The target was a pyridoxamine 5'-phosphate oxidase family protein from Actinomycetes.

Target sequence: MYRNDGFRELNRQESLSRLATAVVGRIVHTREALPAVLPVNFLLEESGAVLLRTSASSELVRAIDGAVVAFEADEVDAAAHSGWSVVVTGPASVVTDPDEHQHLVRIGPRSWVPWPVEVFVRIEPELVTGRELVGGRSLYGRDMPPSASARTSESPSTREH

Starting minibinder sequence: MSERERERVARLEELKKPAREQVKKNYAAGRIFIAEHLERLLRLIDEARWGDAVRAVEIIMAETEDEELKKLLYKIIVLVMRLQN

Folding the sequences together gives this model.
């Protein structure tokens, strides 16, 4: 039985470590009782909080400020059948302190769009879940030395779902 | 109006005095564009035209290099965007 289909559950530290390598993720929230998903740039704080940079006039900010949301990032190598995904779930809130805002303008996530007034939204990491698939070789194998693709010493571990 | 909305309006009301001081300061400094847009912002707040107030802050923020004014405008825009629907 290949219960997790080669997926390994990541603990919190492993999940945050993977998340730290990504620059784009997806905010998932409820809008008018329906799920809504939007790609966003982000930065991961040392606490595990997710920091978004967006427009003060954005409808997104009004929808998520004060709400519980999910944030997802992943990395997939389709040819190698490998990758990871991480979800951070928690309350989102706008950074309201002007001094903190000025600090984040300098060091926070980069804006892809030059907005007249930017705001930062912080998602607290109340729940962090992660999964990893350690896959096989590249799609054609000819982009790698054959000896590099022959490593088969690791087996997927069996675990609860 | 919810308690959170009432609280935000009350905080926004407290920011009107320093905003009016900024109007005077900018007229005195010859920065007429900024001063006139600050007056417009105050009128929009009085009229509860939150969306227009957000855009008015954006116009002023793009024109000023005054950090005291920028911090005041940031406090205003955060409250106004939370009141917007």
């Amino acid at each position: 039985m290949y219960r997790n289909d080669g997926f390994r559950e990541l603990n919190r530290q492993e999940s945050l470590s993977r998340l730290a390598t990504a620059v784009v993720g997806r905010i998932v929230h409820t809008r008018e009782a329906l799920p809504a998903v939007l790609p966003v740039n982000f930065l991961l704080e040392e606490s595990g909080a997710v920091l978004l940079r967006t427009s003060a006039s954005s409808e997104l900010v009004r929808a998520i400020d004060g709400a519980v949301v999910a944030f997802e990032a992943d990395e997939v190598d389709a040819a190698a059948h490998s990758g990871w995904s991480v979800v951070v779930t928690g309350p989102a809130s706008v950074v309201t302190d002007p001094d903190e805002h000025q600090h984040l303008v300098r060091i926070g996530p980069r804006s892809w769009v030059p907005w007249p007034v930017e705001v930062f939204v912080r998602i607290e990491p109340e729940l962090v879940t992660g999964r990893e698939l350690v896959g096989g070789r590249s799609l054609y194998g000819r982009d790698m030395p054959p000896s590099a693709s022959a490593r088969t010493s690791e087996s997927p571990s069996t675990r609860e779902h | 109006m919810s308690e959170r909305e009432r609280e935000r309006v009350a905080r926004l009301e407290e920011l009107k005095k320093p905003a009016r001081e900024q109007v005077k300061k900018n007229y005195a400094a010859g920065r007429i564009f900024i001063a006139e847009h600050l007056e417009r912002l105050l009128r929009l707040i009085d009229e509860a035209r939150w969306g227009d107030a957000v855009r008015a802050v954006e116009i002023i923020m793009a024109e000023t290099e005054d950090e005291e004014l920028k911090k005041l405008l940031y406090k205003i825009i955060v409250l106004v965007m939370r009141l917007q629907n």

All structures and binding changes described here were predicted by computation, and none was measured.

Swapping in Arg82→Asn, on helix 4 of the binder, left predicted binding about as strong as before. The arginine had formed a salt bridge with the target's Asp65, and the shorter, neutral asparagine made a hydrogen bond to the same residue. A polar partner for Asp65 apparently sufficed here, even without a positive charge. The starting design remained the parent.

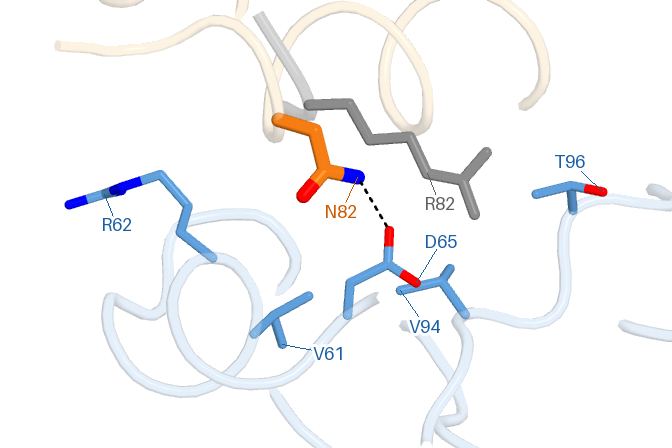
Arg82→Asn near the target's Val61, Arg62, Asp65, Val94 and Thr96, with the old side chain in gray, the new one in orange and target residues in blue. Only one of the repeated predictions is pictured each time, with dashes for its possible hydrogen bonds; the description keeps to bonds found in a majority of the models.

The predicted effect of Lys75→Phe, also on helix 4, was to weaken binding. Both side chains rested against the target's Pro98, and the binder's Met81 gained a contact with the target's Val94, so the contacts did not explain the loss. A rigid aromatic ring may have suited the spot less well than a flexible chain. The replacement was dropped.

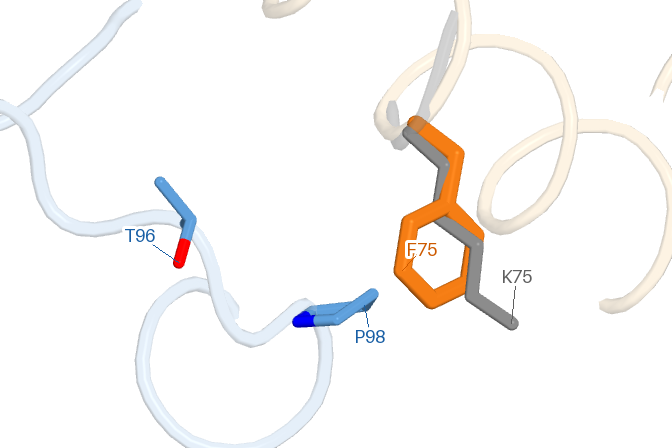
Lys75→Phe beside the target's Thr96 and Pro98.

Grafting Lys75→Met onto the parent left its modelled grip on the target essentially unchanged. Methionine kept the contact with the target's Pro98. Elsewhere, the binder's Lys71 reached the target's Gln102, while the binder's Val78 lost the target's Val94. Together with the phenylalanine variant, this suggested that a flexible, unbranched chain mattered more at position 75 than its charge. The parent kept lysine.

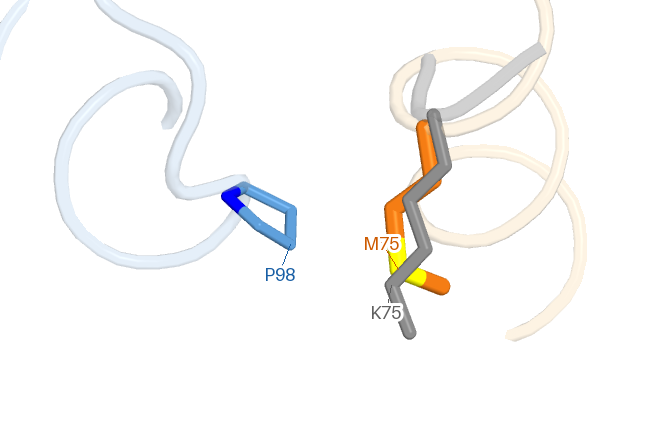
Lys75→Met beside the target's Pro98.

Following Arg8→Phe, on helix 1, the complex showed improved predicted binding. Neither residue made a lasting contact with the target, but the binder's Arg4 gained a salt bridge with the target's Asp65, and the binder's Arg82 now packed against that aspartate too. The benefit was probably indirect, perhaps through a change in how helix 1 sat against the rest of the binder. This variant became the parent.

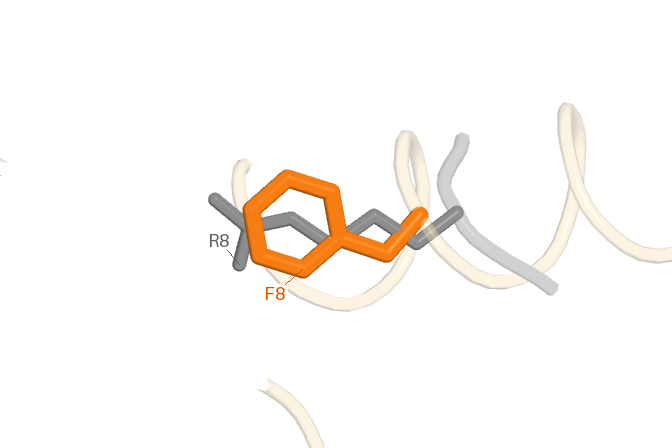
Arg8→Phe on the binder, with no target residue near enough to be drawn.

With Gln84→Arg, in the loop after helix 4, computed binding came out about equal to the parent's. Glutamine had leaned on the target's Arg62. Arginine hydrogen-bonded to the backbone of the target's Ser57 and Ser58, lay against Ser57, and used its own backbone to bond with Arg62. The target's Val94 also exchanged the binder's Val78 for Arg82. The cost of ordering and desolvating a long, charged chain may have cancelled the added bonds, and the replacement was not kept.

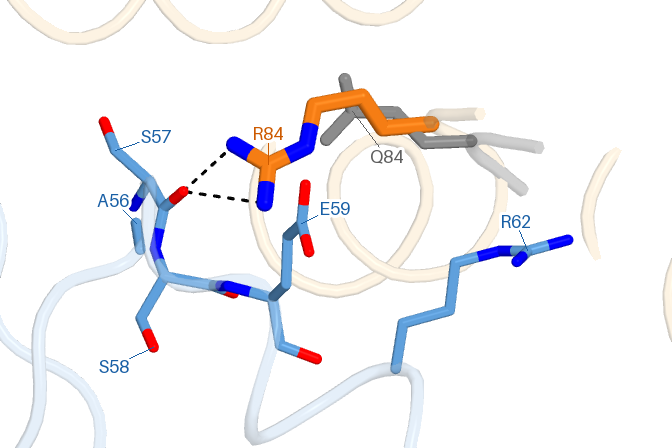
Gln84→Arg among the target's Ala56, Ser57, Ser58, Glu59 and Arg62.

Glu58→Trp, on helix 3, seemed to diminish predicted affinity sharply. Glutamate had lain against the target's Pro116 and Val117, whereas the tryptophan could not be placed reliably, leaving no new contacts to interpret. The large indole may have been hard to accommodate beside this target loop, though that was only a guess. The parent retained Glu58.

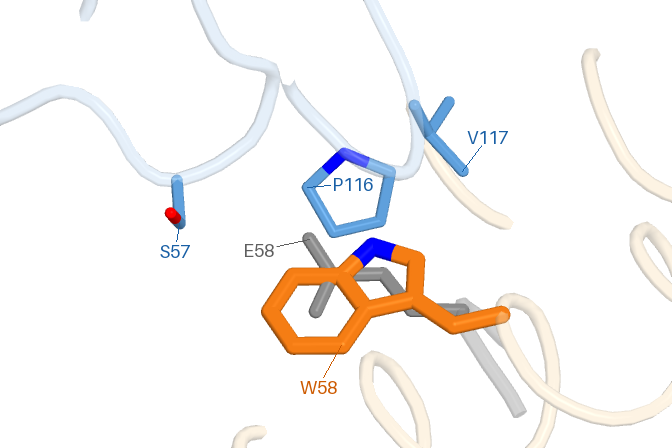
Glu58→Trp near the target's Ser57, Pro116 and Val117.

Swapping in Gln84→Pro made the design a stronger predicted binder. Proline only grazed the target's Arg62, against which glutamine had packed. However, the binder's Arg82 gained contacts with the target's Val61 and Val94, while the binder's Val78 lost Val94. Proline restricts the backbone and may have settled the end of helix 4 against the target. The same exchange at Val94 had brought no benefit with Arg84, so the Val61 contact was the more distinctive change. This variant, carrying Phe8 and Pro84, became the parent.

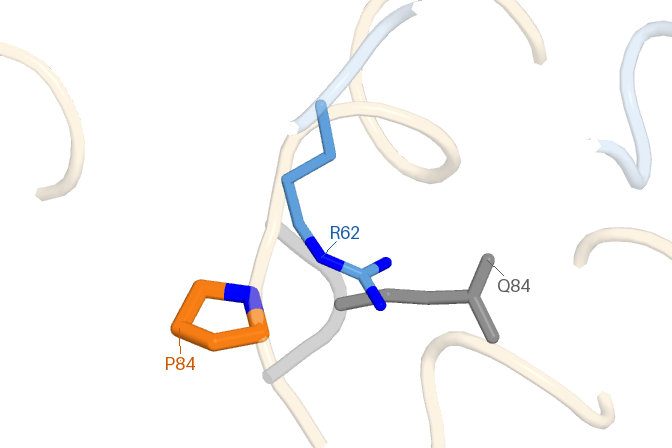
Gln84→Pro beside the target's Arg62.

The expected effect of Tyr74→His, on helix 4, was to weaken binding greatly. Tyrosine had hydrogen-bonded to the backbone of the target's Val95 and nestled against Thr96, Asp97, Pro98 and His101. Histidine kept only the target's Thr96 and His101, adding a hydrogen bond to the latter. Its smaller ring apparently could neither reach the backbone nor cover the loop as the phenol had. Tyr74 stayed.

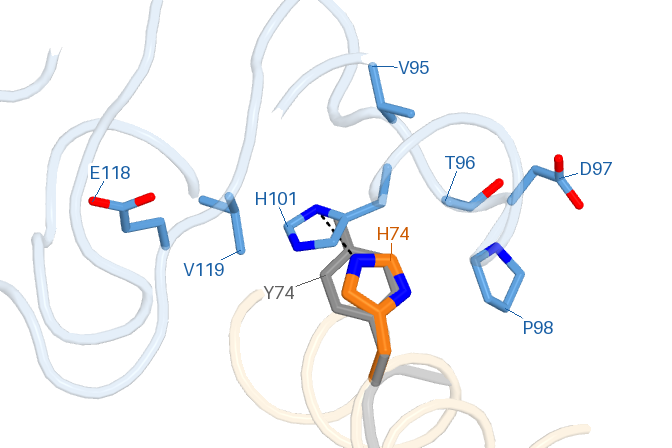
Tyr74→His with the target's Val95 to Pro98, His101, Glu118 and Val119.

Grafting Val54→Trp onto helix 3 of the parent loosened its predicted grip. Valine had touched the target's Ser57, and tryptophan reached the target's Ala56 as well. On helix 4, however, the binder's Tyr74 lost the target's Asp97, and the binder's Arg82 lost the target's Val61. The extra bulk may have shifted the binder enough to spoil packing elsewhere. The replacement was set aside.

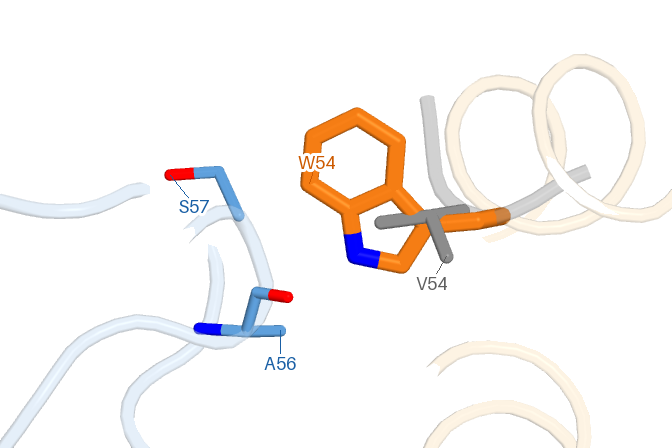
Val54→Trp beside the target's Ala56 and Ser57.

Following Glu58→Lys, the modelled complex showed severely impaired binding. Lysine kept the contact with the target's Val117 and hydrogen-bonded to Ser57, but gave up Pro116. The binder's Val54 also parted from the target's Ser57, and its Tyr74 from the target's Asp97. Reversing the charge and lengthening the chain appeared to disturb more than the new bond repaid. The parent was unchanged.

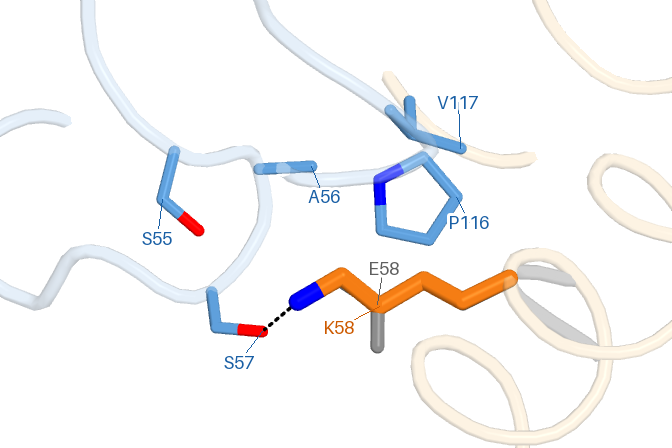
Glu58→Lys with the target's Ser55 to Ser57, Pro116 and Val117.

With Met81→Val, on helix 4, predicted binding came out weaker than for the parent. Methionine had spanned a hydrophobic patch formed by the target's Ala56, Val61 and Val119. Valine still met Ala56 and Val61 but fell short of Val119, suggesting that the site called for reach as well as a nonpolar side chain. Its branched shape is also less favorable in a helix. Met81 was retained.

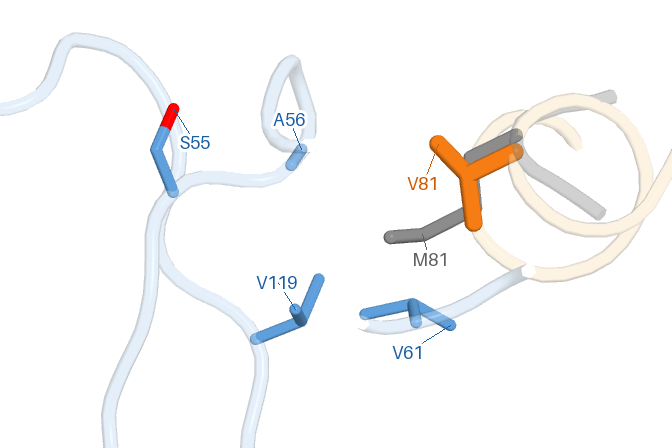
Met81→Val with the target's Ser55, Ala56, Val61 and Val119.

Ala56→Glu, on the binder's helix 3, seemed to leave predicted affinity intact. Neither alanine nor glutamate engaged the target consistently, which probably explained why the added size and charge made so little difference. The replacement was not carried forward.

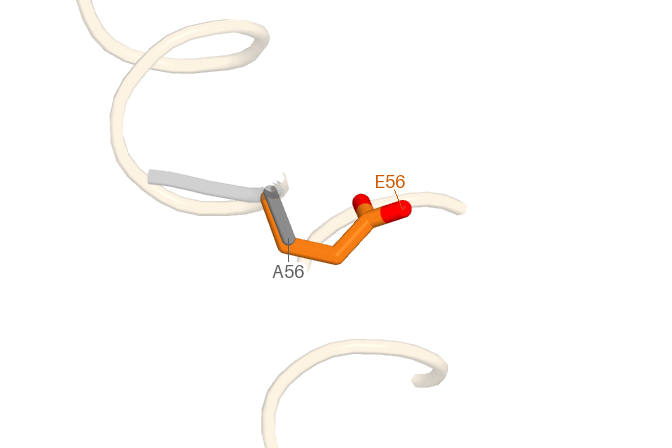
The binder's Ala56→Glu, with no target residue close enough to appear.

Swapping in Glu58→Arg left the design a weaker predicted binder. Like lysine, arginine hydrogen-bonded to the target's Ser57, kept Val117 and lost Pro116. It also lay against the target's Trp115, which may have made the setback smaller than with lysine. The binder's Val54 again lost the target's Ser57, and its Arg82 lost the target's Val61. Glutamate stayed, although these variants could not separate the value of its charge from that of its smaller size.

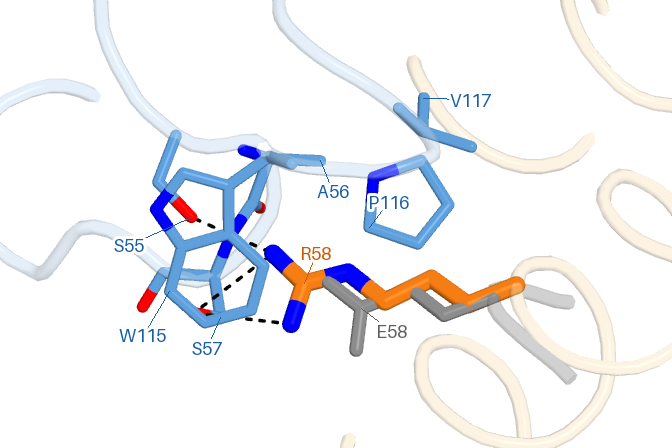
Glu58→Arg with the target's Ser55 to Ser57 and Trp115 to Val117.

The computed effect of Phe8→Tyr, on helix 1, was that binding weakened. Either ring only brushed the target's Asp65, but with tyrosine the binder's Arg4 no longer packed against that aspartate, and the binder's Arg82 lost the target's Val61. The added hydroxyl may have upset the arrangement that phenylalanine supported, again pointing to an indirect role for position 8. Phe8 remained in the parent.

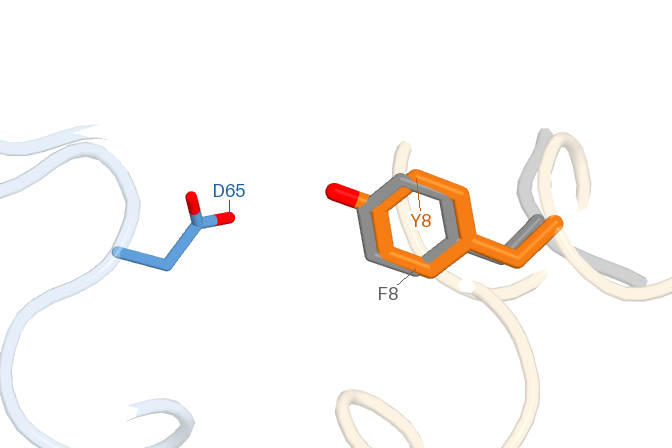
Phe8→Tyr near the target's Asp65.

Grafting Leu83→Tyr onto the parent's C-terminal loop greatly loosened its computed grip. Both residues made only glancing contact with the target's Arg62, and the changes lay elsewhere. The binder's Arg4 lost its packing against the target's Asp65 and its hydrogen bond to that residue's backbone, and the binder's Tyr74 lost the target's Asp97. Renewed contact between the binder's Val78 and the target's Val94 did not compensate. The larger, more polar side chain may have altered how the binder's helices sat together, and Leu83 was kept.

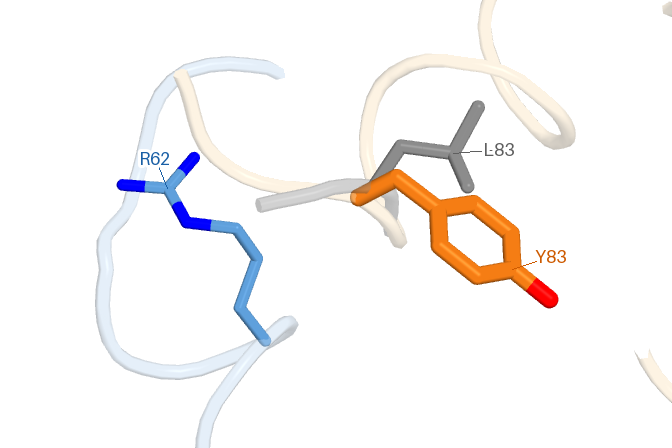
Leu83→Tyr near the target's Arg62.

The best design overall was Arg8→Phe/Gln84→Pro. It was predicted to bind far better than the starting design, and its interface was modelled with confidence.

Final sequence: MSEREREFVARLEELKKPAREQVKKNYAAGRIFIAEHLERLLRLIDEARWGDAVRAVEIIMAETEDEELKKLLYKIIVLVMRLPN

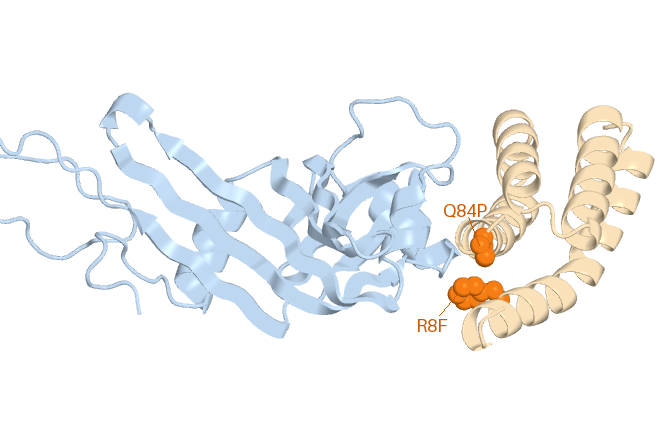
The whole final complex, with the target in pale blue, the binder in pale orange and the binder's Phe8 and Pro84 side chains as orange spheres.

The predictions favored an interface carried mainly by helix 4. Position 74 called for tyrosine, whose ring covered the target's Thr96 to Pro98 and His101 while it bonded to the Val95 backbone. Position 81 favored a long hydrophobic chain reaching the target's Val119, and position 75 a flexible one, lysine or methionine, against the target's Pro98. The binder's Arg4 and Arg82 paired with the target's Asp65, although asparagine had served about equally at 82 in the starting design. On helix 3, compact Val54 suited the target's Ser57, and Glu58 suited its Pro116 and Val117. The binder's Met61, Glu67, Lys71, Ile77 and Val78 also made contacts but, like Arg4, were never varied.

At the margins, the predictions favored phenylalanine at 8, leucine at 83 and proline at 84, apparently for their influence on other residues. They argued against tryptophan at 54 or 58, lysine or arginine at 58, phenylalanine at 75, histidine at 74, valine at 81 and tyrosine at 8 or 83. Extra contacts made by a new side chain did not by themselves improve modelled binding, and both retained replacements instead accompanied closer engagement of the binder's existing arginines around the target's Val61, Asp65 and Val94.